A binder for this site on a thioredoxin domain-containing protein from Planctomycetia has to cover greasy side chains while accommodating the charges around them. Exposed tryptophans, a proline and a leucine lie mostly on loops, among acidic and basic groups that are costly to bury without a partner. All structures and outcomes described here come from computation, and none has been measured in an experiment.

Target sequence: MSEPTREAVDQMQGPVVLEFGATWCPHCQGIQSDMASQLAKHPNVQHVRVEDGKGKPLGRSFRVKLWPTLVFLNNGAVVNQLVRPASDEIAKGFAELTTGGNPSSETISTNRAE

Starting design, a 64-residue minibinder: GPPVSEEAIRALIEMLREMARRGGDWNYAYIKREVSRIARKYNEDFMTLMYALADLAVAMREEQ

The binder's third helix supplies most of the starting interface, running across target Trp24, Pro26 and Trp67, while its second helix also reaches Trp24. Replacements are always in the binder, and each round is compared with the working design, the best one so far.

## Round 1

In the third helix, Ala54 rests against target Trp24 and Cys25, and Val58 against target Leu66 and Trp67. What does Ala54→Gln/Val58→Arg do?

Result: The pair is predicted to be strongly deleterious, and no reliable pose emerges. Long polar side chains probably fit badly against this nonpolar surface, though neither replacement is tested alone. The starting design stays.

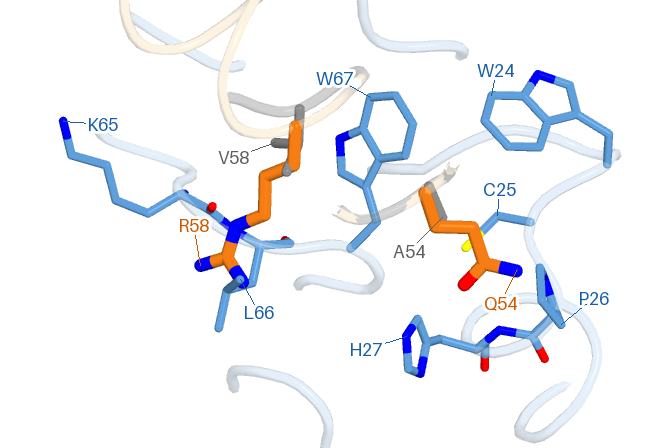
Ala54→Gln/Val58→Arg laid onto the earlier pose near target Trp24, Cys25, Leu66 and Trp67, with old side chains gray, new ones orange and target residues blue. Only one of the repeated predictions is pictured each time, with dashes for its possible hydrogen bonds; the discussion ignores those that don't recur across predictions.

## Round 2

Glu62, near the end of the third helix, only grazes target Arg60. How does Glu62→Asn fare?

Result: It is predicted to be neutral and is not kept. Asn62 grazes the same arginine, suggesting that the charge here contributes little in this pose.

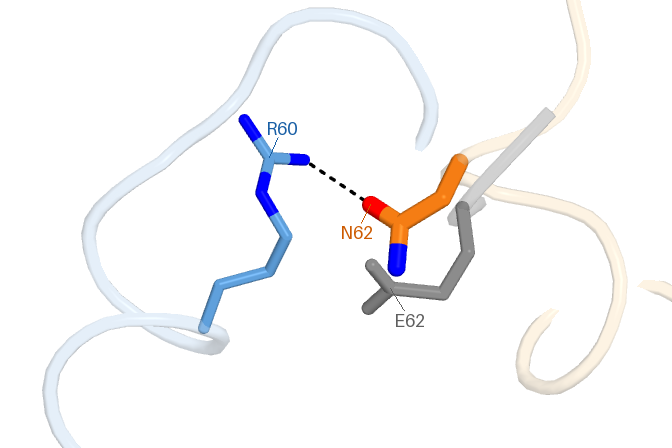
Glu62→Asn beside target Arg60.

## Round 3

Along the third helix, Asp55 forms a salt bridge with target Arg84, and Ala57 touches target Trp24 and Trp67. Arg61 lies against target Asp52 and Gly53, pairing with the aspartate and hydrogen-bonding to the backbone of target Val64. What follows from Asp55→Ser/Ala57→Ile/Arg61→Ala?

Result: The variant is a far poorer predicted binder, with no dependable placement, and is dropped. Losing the Asp55 charge or crowding the tryptophans could be responsible, but the effects cannot be separated.

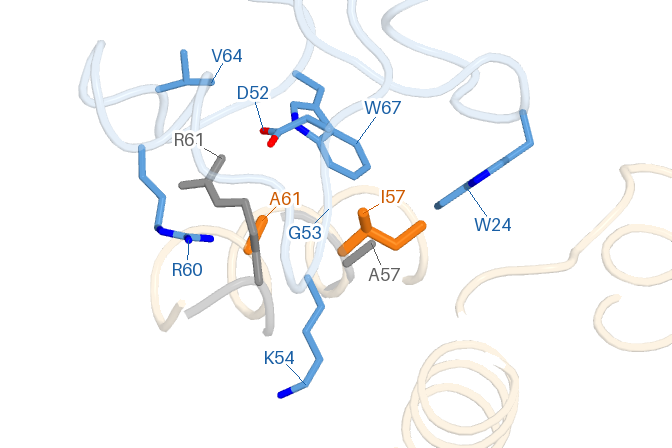
Arg61→Ala and Ala57→Ile laid onto the earlier pose, near target Trp24, Asp52, Gly53 and Trp67.

## Round 4

Leu53, also in the third helix, leans on target Trp24, and Arg61 still pairs with target Asp52. What is the effect of Leu53→Ile/Arg61→His?

Result: The combination is inferior by the score and is set aside. Its pose is uncertain, so contacts offer no explanation. Isoleucine's branch close to the backbone or histidine's rigid ring may be awkward here.

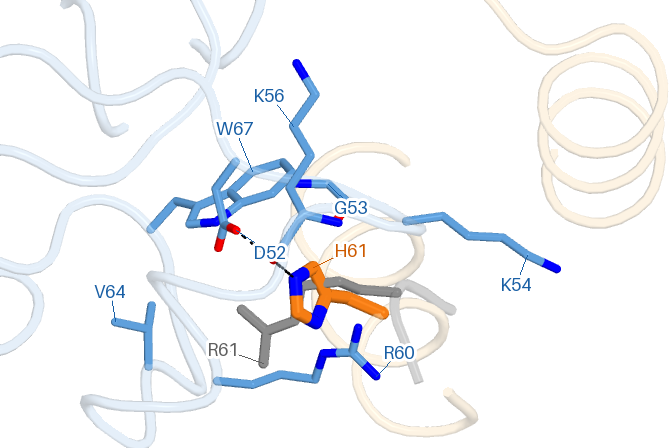
Arg61→His near target Asp52, Gly53, Val64 and Trp67.

## Round 5

Binder Asp55 faces target Arg84 in a salt bridge. How does Asp55→Tyr compare?

Result: This single replacement is expected to reduce affinity sharply, and the model cannot settle on a pose. Tyrosine removes the arginine's countercharge and adds a bulky ring, either of which could matter. Asp55 stays.

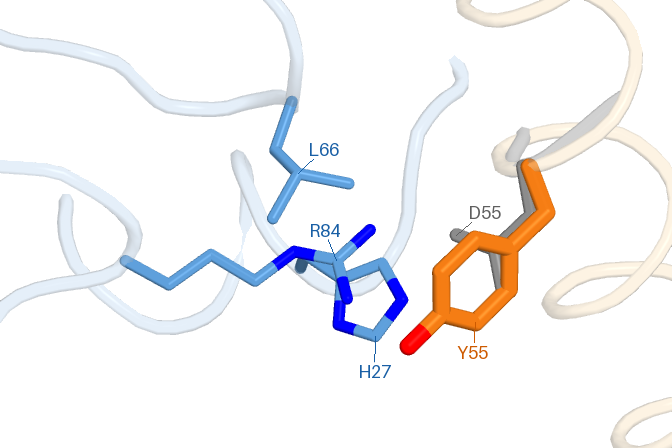
Asp55→Tyr laid onto the earlier pose, near target His27, Leu66 and Arg84.

## Round 6

Leu53 touches target Trp24, while Arg61 reaches target Asp52, Gly53 and the Val64 backbone. What happens with Leu53→Ala/Arg61→Ala?

Result: This is a far better predicted binder and becomes the working design. Ala53 still meets target Trp24, and Leu16 of the binder's first helix now reaches that ring too. Ala61 keeps only the contact with target Gly53. Small, helix-favoring side chains may let the binder seat more closely, outweighing the lost salt bridge, although the credit belongs to the pair.

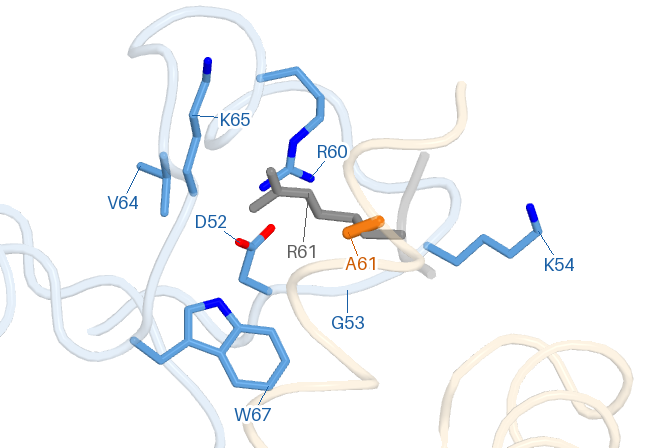
Arg61→Ala near target Asp52, Gly53, Arg60 and Val64.

## Round 7

Binder Leu16 touches target Trp24, Met50 in the third helix covers target Pro26, and Ala54 meets target Trp24 and Cys25. What comes of Leu16→Gln/Met50→Leu/Ala54→Ile?

Result: Together they are predicted to be severely deleterious, yield no trustworthy pose and are discarded. As in Round 1, position 54 is enlarged, which hints at limited room there, but the other replacements may contribute.

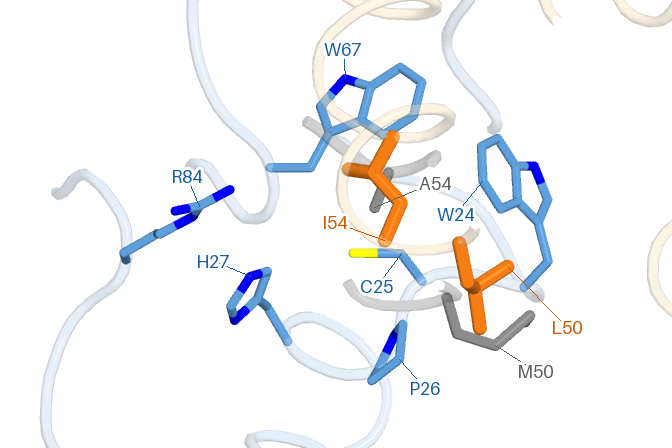
Ala54→Ile and Met50→Leu near target Trp24, Cys25 and Pro26.

## Round 8

Leu16 reaches from the first helix to target Trp24. What does Leu16→Phe do by itself?

Result: It is expected to reduce affinity, so leucine is retained. Phe16 still touches the tryptophan, and the contacts do not explain the decline. The larger ring may fit less comfortably among the binder's helices.

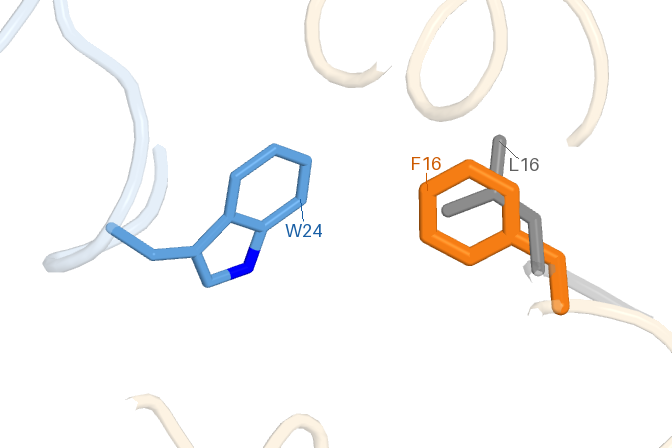
Leu16→Phe beside target Trp24.

## Round 9

Binder Ala57 sits against target Trp24 and Trp67. In the current working design, Glu62 forms a salt bridge with target Arg60 and lies along target Lys65. How does Ala57→Asn/Glu62→Leu perform?

Result: The variant is far inferior by the score, lacks a credible pose and is rejected. A larger, polar amide between the tryptophans is a plausible cause, though Leu62 cannot be ruled out.

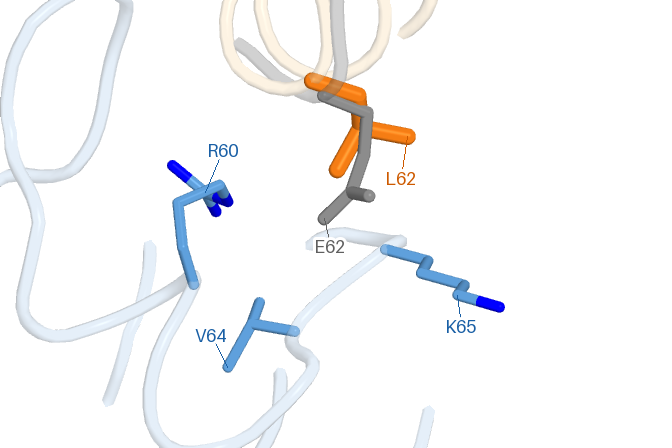
Glu62→Leu near target Arg60, Val64 and Lys65.

## Round 10

Arg17, in the first helix, has no lasting target contact. Val58 touches target Lys65, Leu66 and Trp67, and Glu62 engages target Arg60 and Lys65. What is the outcome of Arg17→Glu/Val58→Ala/Glu62→Ala?

Result: The set is predicted to be beneficial and is carried forward. Glu17 makes no steady contact either. Ala58 keeps target Leu66 and Trp67, Ala62 keeps target Lys65, and the backbone of binder Ala61 gains a hydrogen bond to target Arg60. The salt bridge at 62 thus appears dispensable. Closer approach of the helix may explain the gain, but no replacement is isolated.

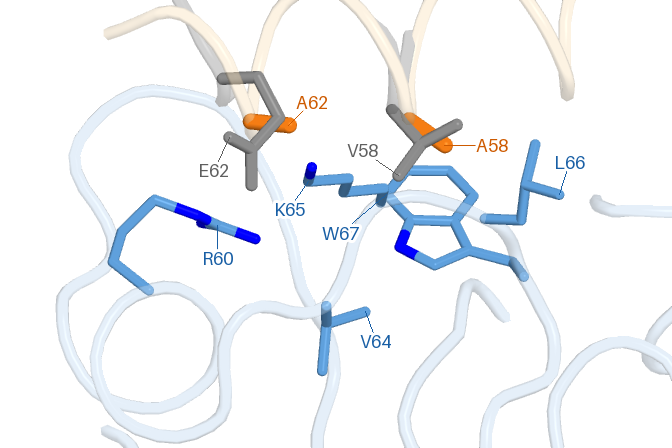
Val58→Ala and Glu62→Ala near target Arg60, Lys65, Leu66 and Trp67.

## Round 11

Arg22, in the first helix, makes no persistent contact with the target. What does Arg22→Glu do?

Result: It is expected to enhance affinity and joins the working design. Glu22 has no steady partner, but the binder's loop residue Trp26 now touches target Trp67 and hydrogen-bonds to the backbone of target Asp52, while Leu16 leaves target Trp24. The effect seems indirect, perhaps a repositioned loop or a better charge match with the site's lysines and arginines.

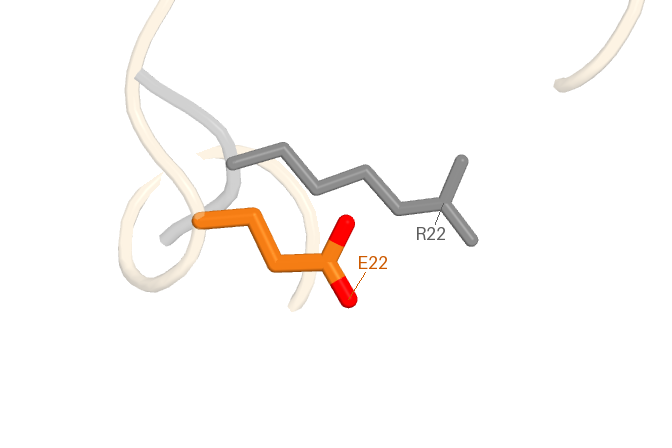
Arg22→Glu, with no target residue close enough to be drawn.

## Round 12

Tyr28, in the second helix, lies against target Trp24, while the loop residue Asn43 has no regular target partner. How does Tyr28→Lys/Asn43→Gly fare?

Result: The variant is a poorer predicted binder and is not adopted. Lys28 still touches the tryptophan and Gly43 remains without a partner, but binder Trp26 loses its contacts with target Trp24, Glu51 and the Asp52 backbone. Either replacement might have unsettled it.

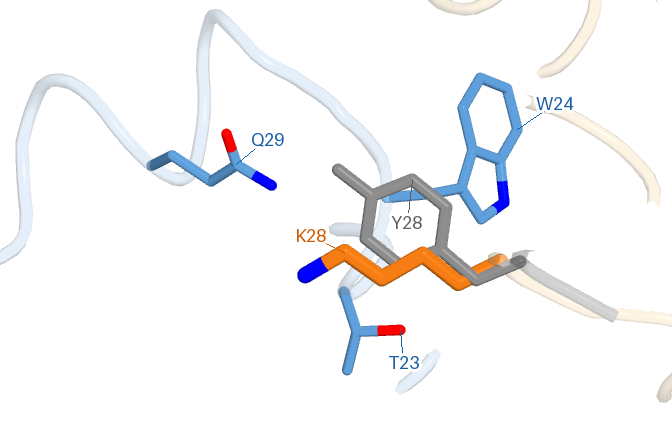
Tyr28→Lys near target Thr23, Trp24 and Gln29.

## Round 13

The binder's loop residue Asp25 brushes target Met1 and Lys56. Asp55 now hydrogen-bonds to target His27 as well as pairing with Arg84, and Ala57 meets target Trp24 and Trp67. What follows from Asp25→Lys/Asp55→Asn/Ala57→Arg?

Result: These replacements are expected to reduce affinity greatly and are abandoned. The binder takes a different pose, in which Asn55 hydrogen-bonds to target Asn74, Arg57 skims target Asn75, Gly76 and Ala77, and Lys25 has no steady contact. Arginine's bulk and the lost acidic groups probably disfavor the original site, in unknown proportions.

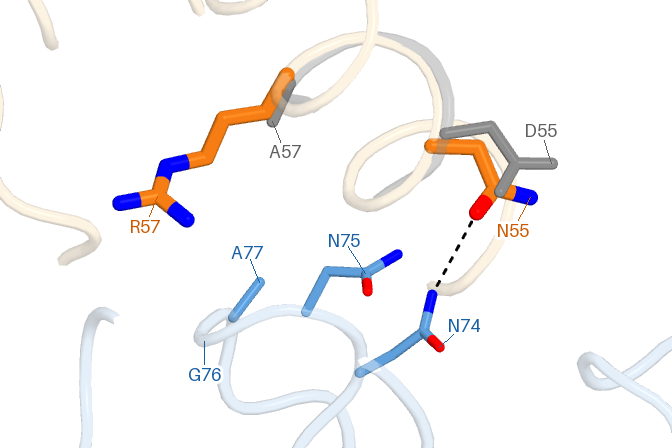
Asp55→Asn and Ala57→Arg, with the old binder laid onto the new pose, near target Asn74, Asn75, Gly76 and Ala77.

## Round 14

Binder Tyr28 rests on target Trp24. What does Tyr28→Lys do with Asn43 left in place?

Result: It is predicted to be deleterious, so tyrosine stays. Lys28 keeps the tryptophan contact, but binder Trp26 again loses target Glu51 and the Asp52 backbone. The lysine is therefore enough to cause a decline like that of Round 12, perhaps because tyrosine helps hold the neighboring loop in position.

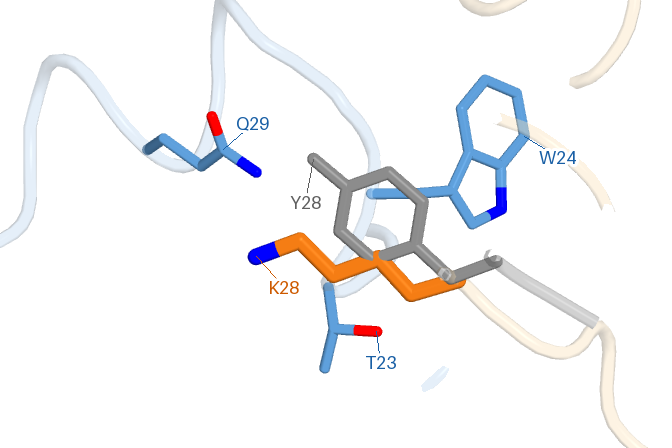
Tyr28→Lys on its own, near target Thr23, Trp24 and Gln29.

## Round 15

Binder Tyr28 and Ala53 both touch target Trp24. Ala61 lies against target Gly53, its backbone bonded to target Arg60. What is the effect of Tyr28→Phe/Ala53→Phe/Ala61→Val?

Result: The variant is markedly inferior by the score and is not kept. Both phenylalanines touch target Trp24, and Val61 meets target Gly53 and Trp67 but lacks the Arg60 bond. Binder Trp26 loses target Glu51, Asp52 and Trp67. Added bulk may displace it, although the missing tyrosine hydroxyl could also matter.

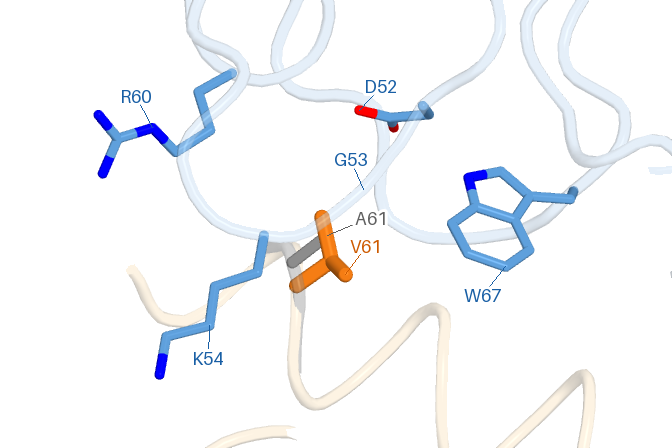
Ala61→Val near target Asp52, Gly53, Arg60 and Trp67.

## Round 16

In the second helix, Ile31 contacts target Trp24, while Lys41 has no stable target contact. How does Ile31→Val/Lys41→Arg compare?

Result: This is a poorer predicted binder, leaving the working design unchanged. Val31 still touches target Trp24, as binder Leu16 and Met50 now do, and Arg41 finds no partner. Binder Trp26, however, loses target Trp24, Glu51 and the Asp52 backbone. The shorter valine may shift the packing around the target ring, though it is not tested alone.

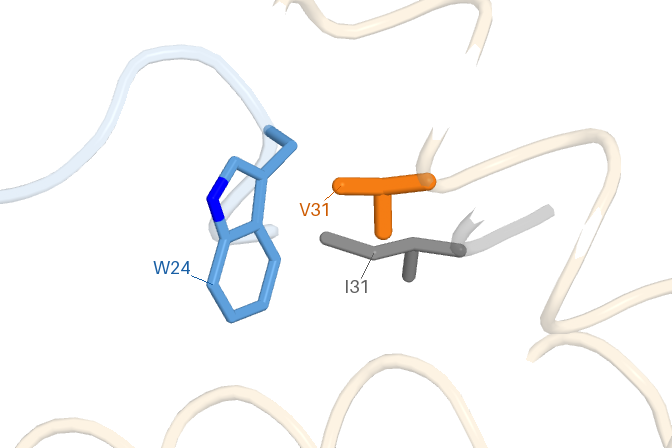
Ile31→Val beside target Trp24.

## What the target favors

The best design is that of Round 11, which adds Arg17→Glu/Arg22→Glu/Leu53→Ala/Val58→Ala/Arg61→Ala/Glu62→Ala to the start. It is a far better predicted binder than the starting design, with a confidently modelled interface.

Final sequence: GPPVSEEAIRALIEMLEEMAREGGDWNYAYIKREVSRIARKYNEDFMTLMYAAADLAAAMAAEQ

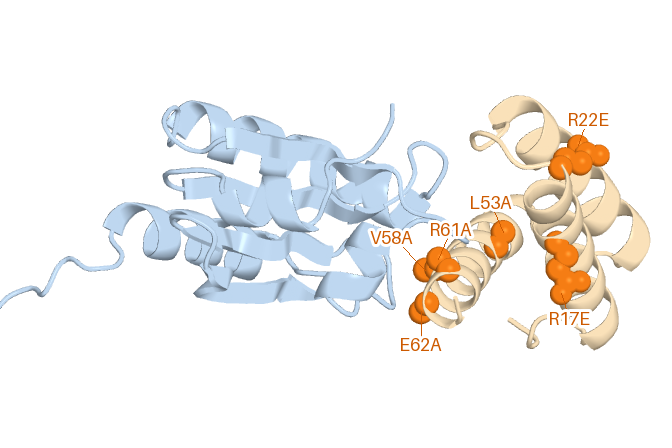
The whole final complex, with the target pale blue, the binder pale orange and side chains that differ from the start as orange spheres.

The predictions favor a nonpolar enclosure for target Trp24, with binder Trp26, Tyr28 and Ile31 joining alanines at 53, 54 and 57. Further alanines at 58, 61 and 62 lie along target Gly53, Lys65, Leu66 and Trp67, with the binder's backbone accepting a hydrogen bond from target Arg60. Binder Met47, Met50 and Tyr51 cover target Pro26, though their individual importance is untested.

Among charged groups, the predictions favor Asp55 opposite target His27 and Arg84, and glutamate over arginine at binder position 22, outside the direct interface. Salt bridges from binder positions 61 and 62 appear unnecessary.

They disfavor large or polar side chains at binder positions 54 and 57, although that evidence comes from combined replacements. Phenylalanine at 16, lysine at 28 and tyrosine at 55 are each disfavored alone, and changes that pull binder Trp26 away from target Glu51 and the Asp52 backbone also appear best avoided.